The binder covers a mixed surface on isoform 2 of glycine N-acyltransferase, from therian mammals. Helices display aromatic rings and histidines, strands place positive charges beside hydrophobic side chains, and a loop offers an aspartate and a tyrosine.

Here is the target: MMLPLQGAQMLQMLEKSLRKSLPASLKVYGTVFHINHGNPFNLKAVVDKWPDFNTVVVCPQEQDMTDDLDHYTNTYQIYSKDPQNCQEFLGSPELINWKQHLQIQSSQPSLNEAIQNLAAIKSFKVKQTQRILYMAAETAKELTPFLLKSKILSPNGGKPKAM

And here is the starting design, a 93-residue minibinder: MTIEEIRKRVEESLKALEGLPPRERSRLGRELFDELIEKVKERLGELTIDEAQDLIRKFMIFYKFLPPDDRDIEDKWDMLSDIVTLYIFVLRR

Predicted structure:
Amino acid sequence: MMLPLQGAQMLQMLEKSLRKSLPASLKVYGTVFHINHGNPFNLKAVVDKWPDFNTVVVCPQEQDMTDDLDHYTNTYQIYSKDPQNCQEFLGSPELINWKQHLQIQSSQPSLNEAIQNLAAIKSFKVKQTQRILYMAAETAKELTPFLLKSKILSPNGGKPKAM
Amino acid sequence: MTIEEIRKRVEESLKALEGLPPRERSRLGRELFDELIEKVKERLGELTIDEAQDLIRKFMIFYKFLPPDDRDIEDKWDMLSDIVTLYIFVLRR
Repeated sequence: MMLPLQGAQMLQMLEKSLRKSLPASLKVYGTVFHINHGNPFNLKAVVDKWPDFNTVVVCPQEQDMTDDLDHYTNTYQIYSKDPQNCQEFLGSPELINWKQHLQIQSSQPSLNEAIQNLAAIKSFKVKQTQRILYMAAETAKELTPFLLKSKILSPNGGKPKAM
Repeated sequence: MTIEEIRKRVEESLKALEGLPPRERSRLGRELFDELIEKVKERLGELTIDEAQDLIRKFMIFYKFLPPDDRDIEDKWDMLSDIVTLYIFVLRR
């Protein structure tokens, strides 16, 4: 079950809910903030149910994903209130095009198992990078580390020329 | 450099790169990208939401103008985008 959020009211409700879930929601919250401020990156938010959603995915419009090899464009940002039970939703080909090179971004280590399981099921190689961002003092103590993870997923046999 | 000067320099850099052969674009583009990112980091406290979004968008175009398999540039872009975004709504609120 997937529900694109298309109204300003629903997206503002989503932003408020995501703010309450910080820091686990950090990556998705930041992107939904930009969606609600002119949406200059032309992104959309999709949830598993509404208004009591468990999982939200931010992704590009389908017409903007014109190169299956461009994982930079083919980027999905994920937050889940119940990361132990979101794998079926994330595995839907209508939500995520599991036939392209793609990137998954999250600020939740708890999503790692679901993503690794999906990569194995879908026959993807996973490269993971992570960053620690230190937040300076004005709203918190001098340093608050945030862990952001990016997973680049490539189909094992899907490269056009490589075997 | 002021924020407006940085934004103008980014736009001028994109135009200059557009006229170059691919190898020269890659070499010059990396140098310009690295320089401009550091200039933005020096001015994070002065960004409005509109200025931050404009810079993120311009750097996205800048990044896609460079060779697509450059992991170092991709990591720097992601880091800049995250830092700018976090600064305007987490630190300034």

All the structures are computed, so every effect on binding is a prediction rather than a measurement.

The binder engages through its third and fourth helices. Every swap is in the binder, and each mutant is built on the running best and compared with it.

## Mutant 1

We begin with Met60→Lys, Arg71→Glu and Asp78→Asn, and the result is predicted to bind more tightly. On helix 3, position 60 moves from target Phe41 to target Tyr72. On helix 4, Glu71 forms a salt bridge with target Lys127, where arginine had no steady partner. Asn78 stays against target Arg131 and adds a hydrogen bond to target Gln105. Any of these could help, and all three carry forward.

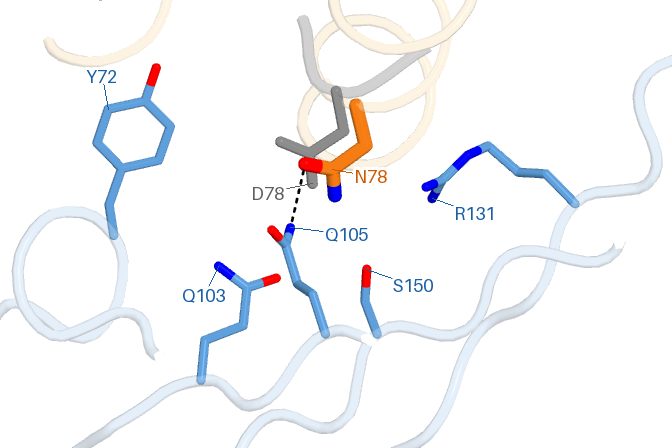
Asp78→Asn, with the old side chain gray, the new one orange, and target residues, including Gln105 and Arg131, blue. The close-ups each come from a single predicted structure, whose polar contacts are dashed; only those that persist from model to model count as bonds in the text.

## Mutant 2

With Glu71→Val and Arg93→Ile, predicted binding weakens. Isoleucine at the binder's tail replaces a like-charge encounter with target Arg19 by simple packing, but valine loses the bridge to target Lys127. Contacts with target Gln105 and Leu133 also disappear, so the cost may be spread out.

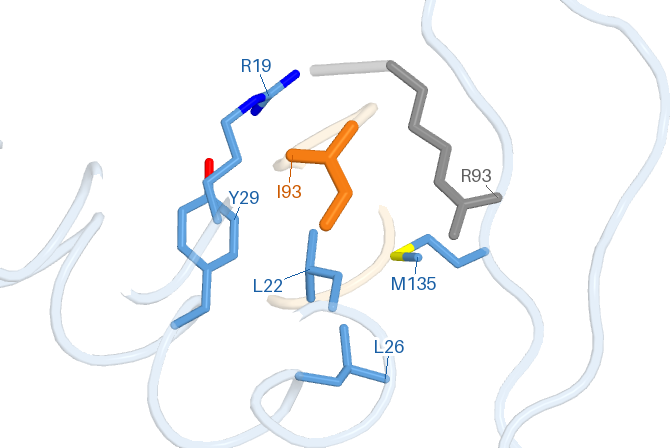
Arg93→Ile near target Arg19 and Tyr29, with the old binder laid onto the new pose.

## Mutant 3

Combining Gln53→Met, Glu71→Gln and Ile88→Arg gives a mutant predicted to bind more weakly. On helix 3, Gln53 hydrogen-bonds to target His34 and the backbone of target His37; methionine loses these bonds. Gln71 holds target Lys127 by a hydrogen bond instead of a salt bridge, and Arg88 gives up a hydrophobic contact with target Phe33. The binder also shifts, making blame hard to assign.

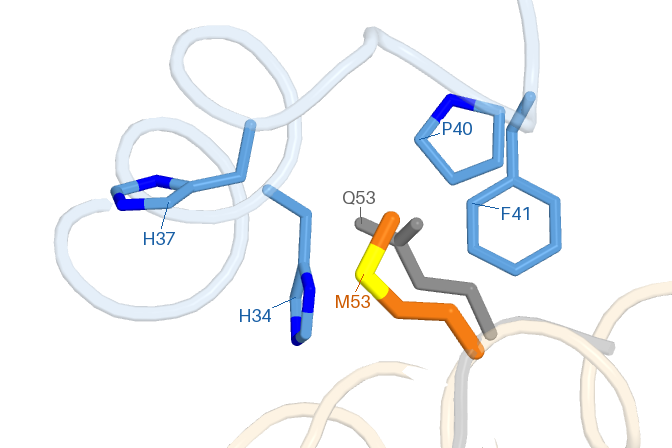
Gln53→Met beside target His34, His37 and Pro40.

## Mutant 4

Next come Thr85→Tyr and Phe89→Asp, and predicted binding is far weaker. Beforehand, these helix 4 residues meet the target's Tyr29, Gly30 and His34. The mutant cannot be placed reliably, so its contacts are unknown. Plausibly, tyrosine crowds a close approach to glycine, or aspartate suits an aromatic patch poorly.

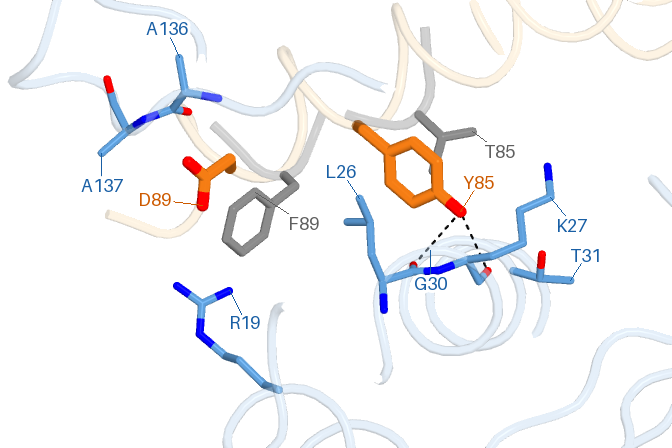
Thr85→Tyr and Phe89→Asp, with target residues including Leu26, Lys27 and Gly30.

## Mutant 5

The mutant carrying Asn78→Trp, Asp82→Asn and Ile83→Asn is predicted to bind far more weakly. In the middle of helix 4, tryptophan still touches target Gln105 but loses the hydrogen bond. Neutral Asn82 forfeits salt bridges to the target's Lys27 and Arg131, and Asn83 leaves target Leu133. Removing an acid between positive charges is a likely cost, though nothing here isolates it.

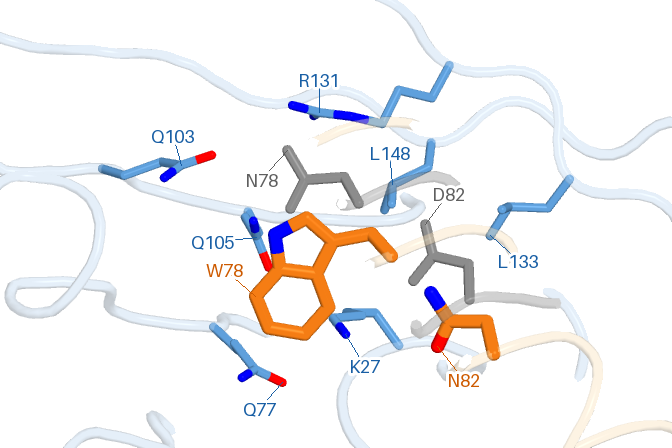
Asn78→Trp and Asp82→Asn among target Lys27, Gln105, Arg131 and Leu133.

## Mutant 6

Gln53→His, on its own, weakens predicted binding. Histidine keeps a hydrogen bond to target His34 and rests against the target's His37 and Pro40, but the bond to the His37 backbone goes. A rigid ring may fit here less well than a flexible amide.

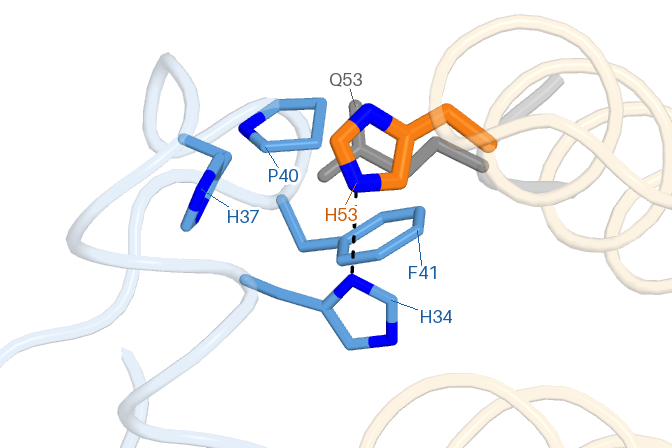
Gln53→His with target His34, His37, Pro40 and Phe41.

## Mutant 7

Glu71→Tyr leaves predicted binding about unchanged. The salt bridge to target Lys127 gives way to contact with target Ile152. Either the new packing compensates or the bridge is worth little. The running best keeps Glu71.

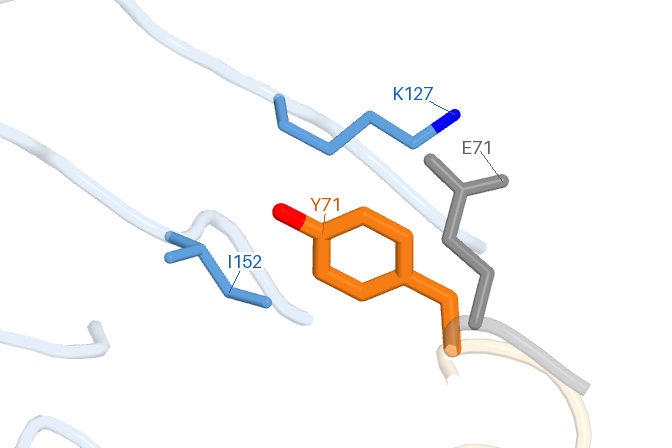
Glu71→Tyr near target Lys127 and Ile152.

## Mutant 8

With Pro67→Arg and Glu71→Asp, the design is predicted to bind more tightly. In the loop before helix 4, proline has no lasting target contact. Arginine pairs with target Asp70 and lies against target Tyr72, to which it also makes a backbone hydrogen bond. The shorter Asp71 still reaches target Lys127. The new loop contacts look like the explanation, but the swaps arrive together, and both are kept.

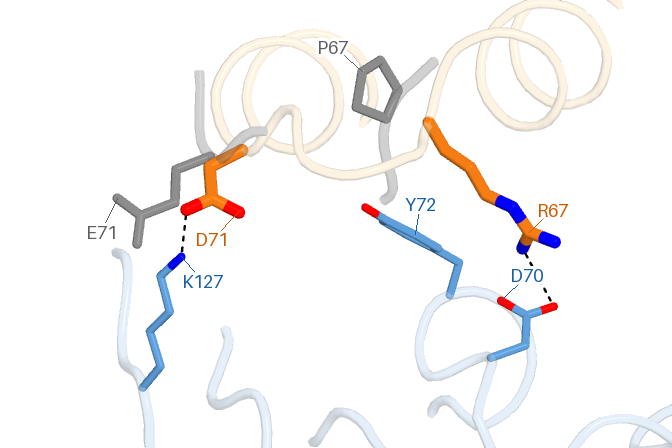
Pro67→Arg and Glu71→Asp with target Asp70, Tyr72 and Lys127.

## Mutant 9

Gln53→Trp makes predicted binding much weaker. Tryptophan touches target His34 but loses glutamine's hydrogen bonds and its contact with target Pro40. Nearby, binder Ile49 leaves target His37 and binder Ile56 leaves target Phe41, suggesting that the bulky ring disturbs how helix 3 sits.

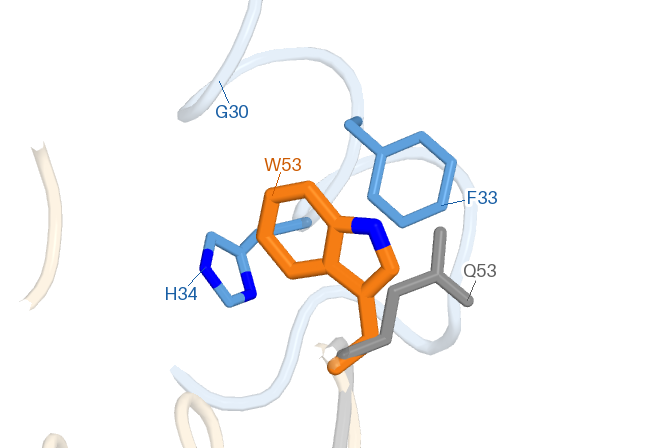
Gln53→Trp near target Gly30, Phe33 and His34, with the old binder overlaid on the new pose.

## Mutant 10

Pair Gln53→His with Arg92→Gln, and the binder is expected to hold far more weakly. Histidine again misses the backbone of target His37, while helix 4 loses contacts with the target's Gly30, Phe33 and Leu133. Position 92, at that helix's end, has no steady target partner either way, so any contribution from it is probably indirect.

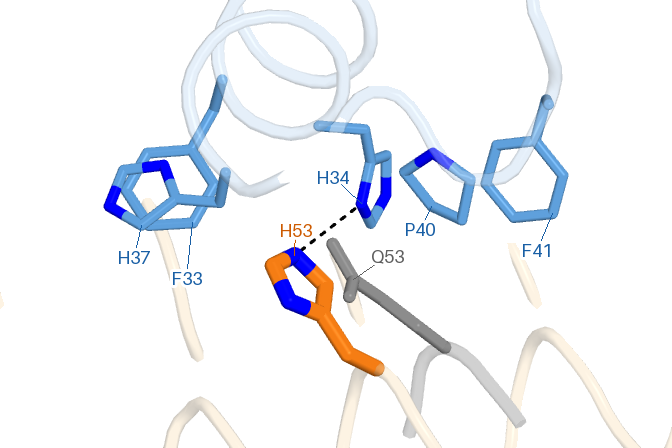
Gln53→His beside target Phe33, His34 and His37.

## Mutant 11

Glu74→Asp with Arg93→Ile is predicted to bind more weakly. On helix 4, Asp74 keeps the hydrogen bond to target His71 but trades target Tyr72 for target Ile152. Binder Arg67 also stops lying against that tyrosine, although other residues move in. Ile93 again removes the like charge beside target Arg19, and again that is not enough to improve the mutant.

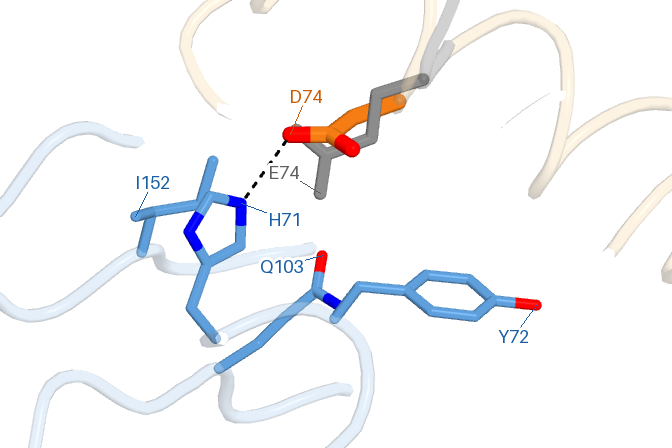
Glu74→Asp near target His71, Tyr72 and Ile152.

## Mutant 12

When Glu74→Asp comes with Thr85→Ala, predicted binding falls steeply. The old side chains hydrogen-bond to the target's His71 and His34, respectively, and no dependable arrangement emerges for the new ones. Alanine removes some of threonine's packing surface along with its hydroxyl, which may matter, but the swaps cannot be separated.

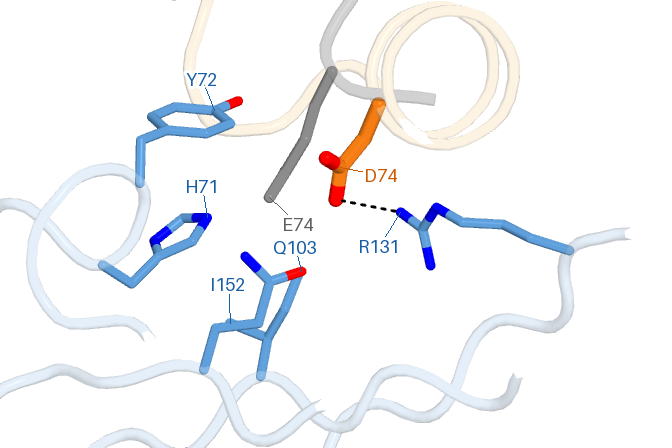
Glu74→Asp with target residues including His71, Tyr72 and Arg131.

## Mutant 13

Ile49→Ala, Arg67→Ala and Arg92→His together give far weaker predicted binding. In the running best, Ile49 on helix 3 nestles against the target's Phe33 and His37, Arg67 grips the target's Asp70 and Tyr72, and Arg92 has no regular partner. The mutant's placement is uncertain, but trimming side chains at two separate contact patches plausibly loosens both.

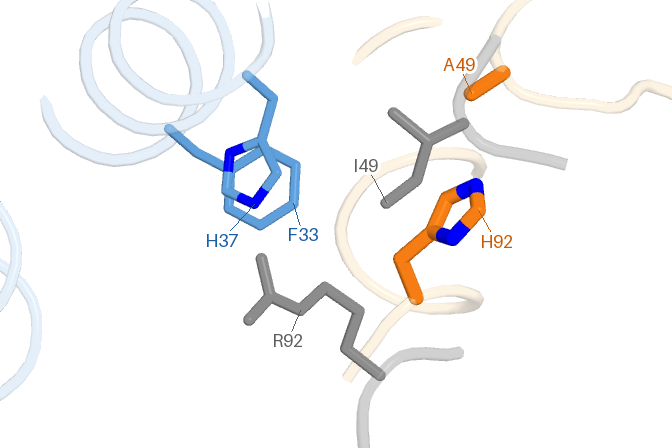
Ile49→Ala and Arg92→His with target Phe33 and His37.

## Mutant 14

The single swap Ile83→Ala yields a design predicted to bind more tightly. Isoleucine sits against target Leu133, whereas alanine only grazes it. Elsewhere, binder Lys60, Thr85 and Phe89 gain contacts with target Phe41, Leu26 and His34, respectively, while other contacts go, including Thr85's hydrogen bond to target His34. A smaller side chain may let helix 4 settle differently, though the contacts do not clearly explain the gain. Ala83 joins the running best.

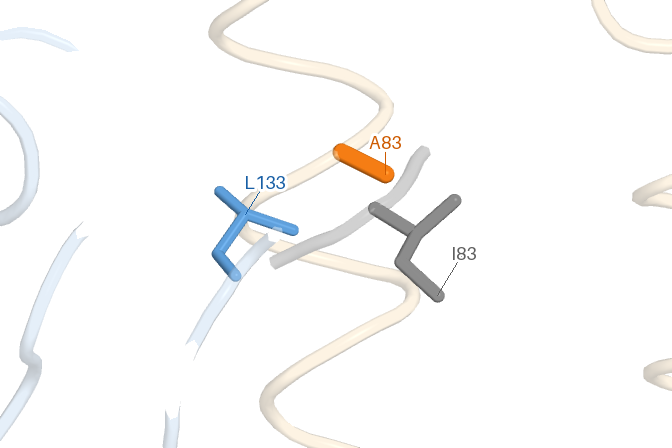
Ile83→Ala beside target Leu133.

## Mutant 15

On this background, Gln53→His is predicted to bind far more weakly. This time histidine keeps glutamine's contacts, even the bond to the backbone of target His37, so losing that bond cannot be the whole story. Binder Arg57 leaves target Phe41 and binder Leu86 gains target Leu26, but these changes hardly explain so large a drop.

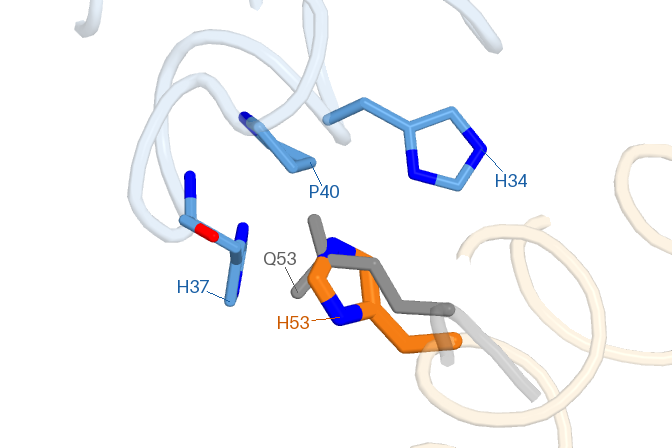
Gln53→His among target His34, His37 and Pro40.

## The overall best

Mutant 14 is the overall best, predicted to bind far more tightly than the start, and its interface is modelled with confidence. It carries Met60→Lys, Pro67→Arg, Arg71→Asp, Asp78→Asn and Ile83→Ala.

Here is its sequence: MTIEEIRKRVEESLKALEGLPPRERSRLGRELFDELIEKVKERLGELTIDEAQDLIRKFKIFYKFLRPDDDDIEDKWNMLSDAVTLYIFVLRR

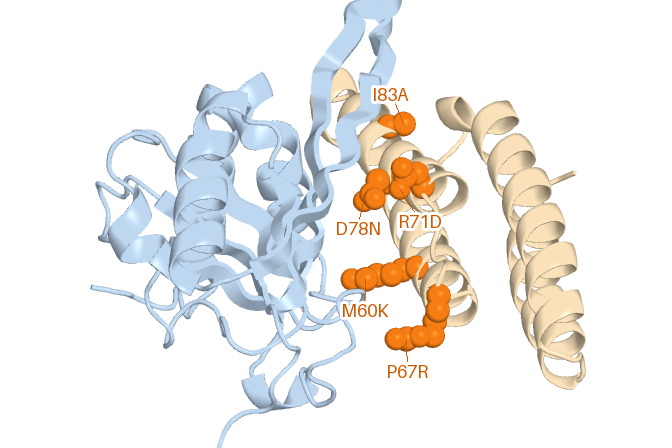
The whole final complex, with the target pale blue, the binder pale orange, and side chains that differ from the start as orange spheres.

So what does this target want? Against its helical patch, the predictions most clearly favor glutamine at binder position 53, hydrogen-bonding to the target's His34 and His37. Combined swaps also support keeping hydrophobic binder Ile49 and Phe89 by target Phe33, and compact binder Thr85 over target Gly30.

Along the strands, they favor an acid at binder position 82 between the target's Lys27 and Arg131, an amide at 78 for target Gln105, and a small alanine at 83, the only one of these tested alone. Binder position 71 is more forgiving, accepting an acid for target Lys127 or a tyrosine for target Ile152. At the target's Asp70 and Tyr72, the favored designs present an arginine from binder position 67.

The predictions argue against histidine or tryptophan at binder position 53. Less directly, they discourage neutralizing the binder's Asp82, putting a charge in place of its Ile88 or Phe89, enlarging or trimming its Thr85, and shortening its Ile49, Arg67 or Glu74.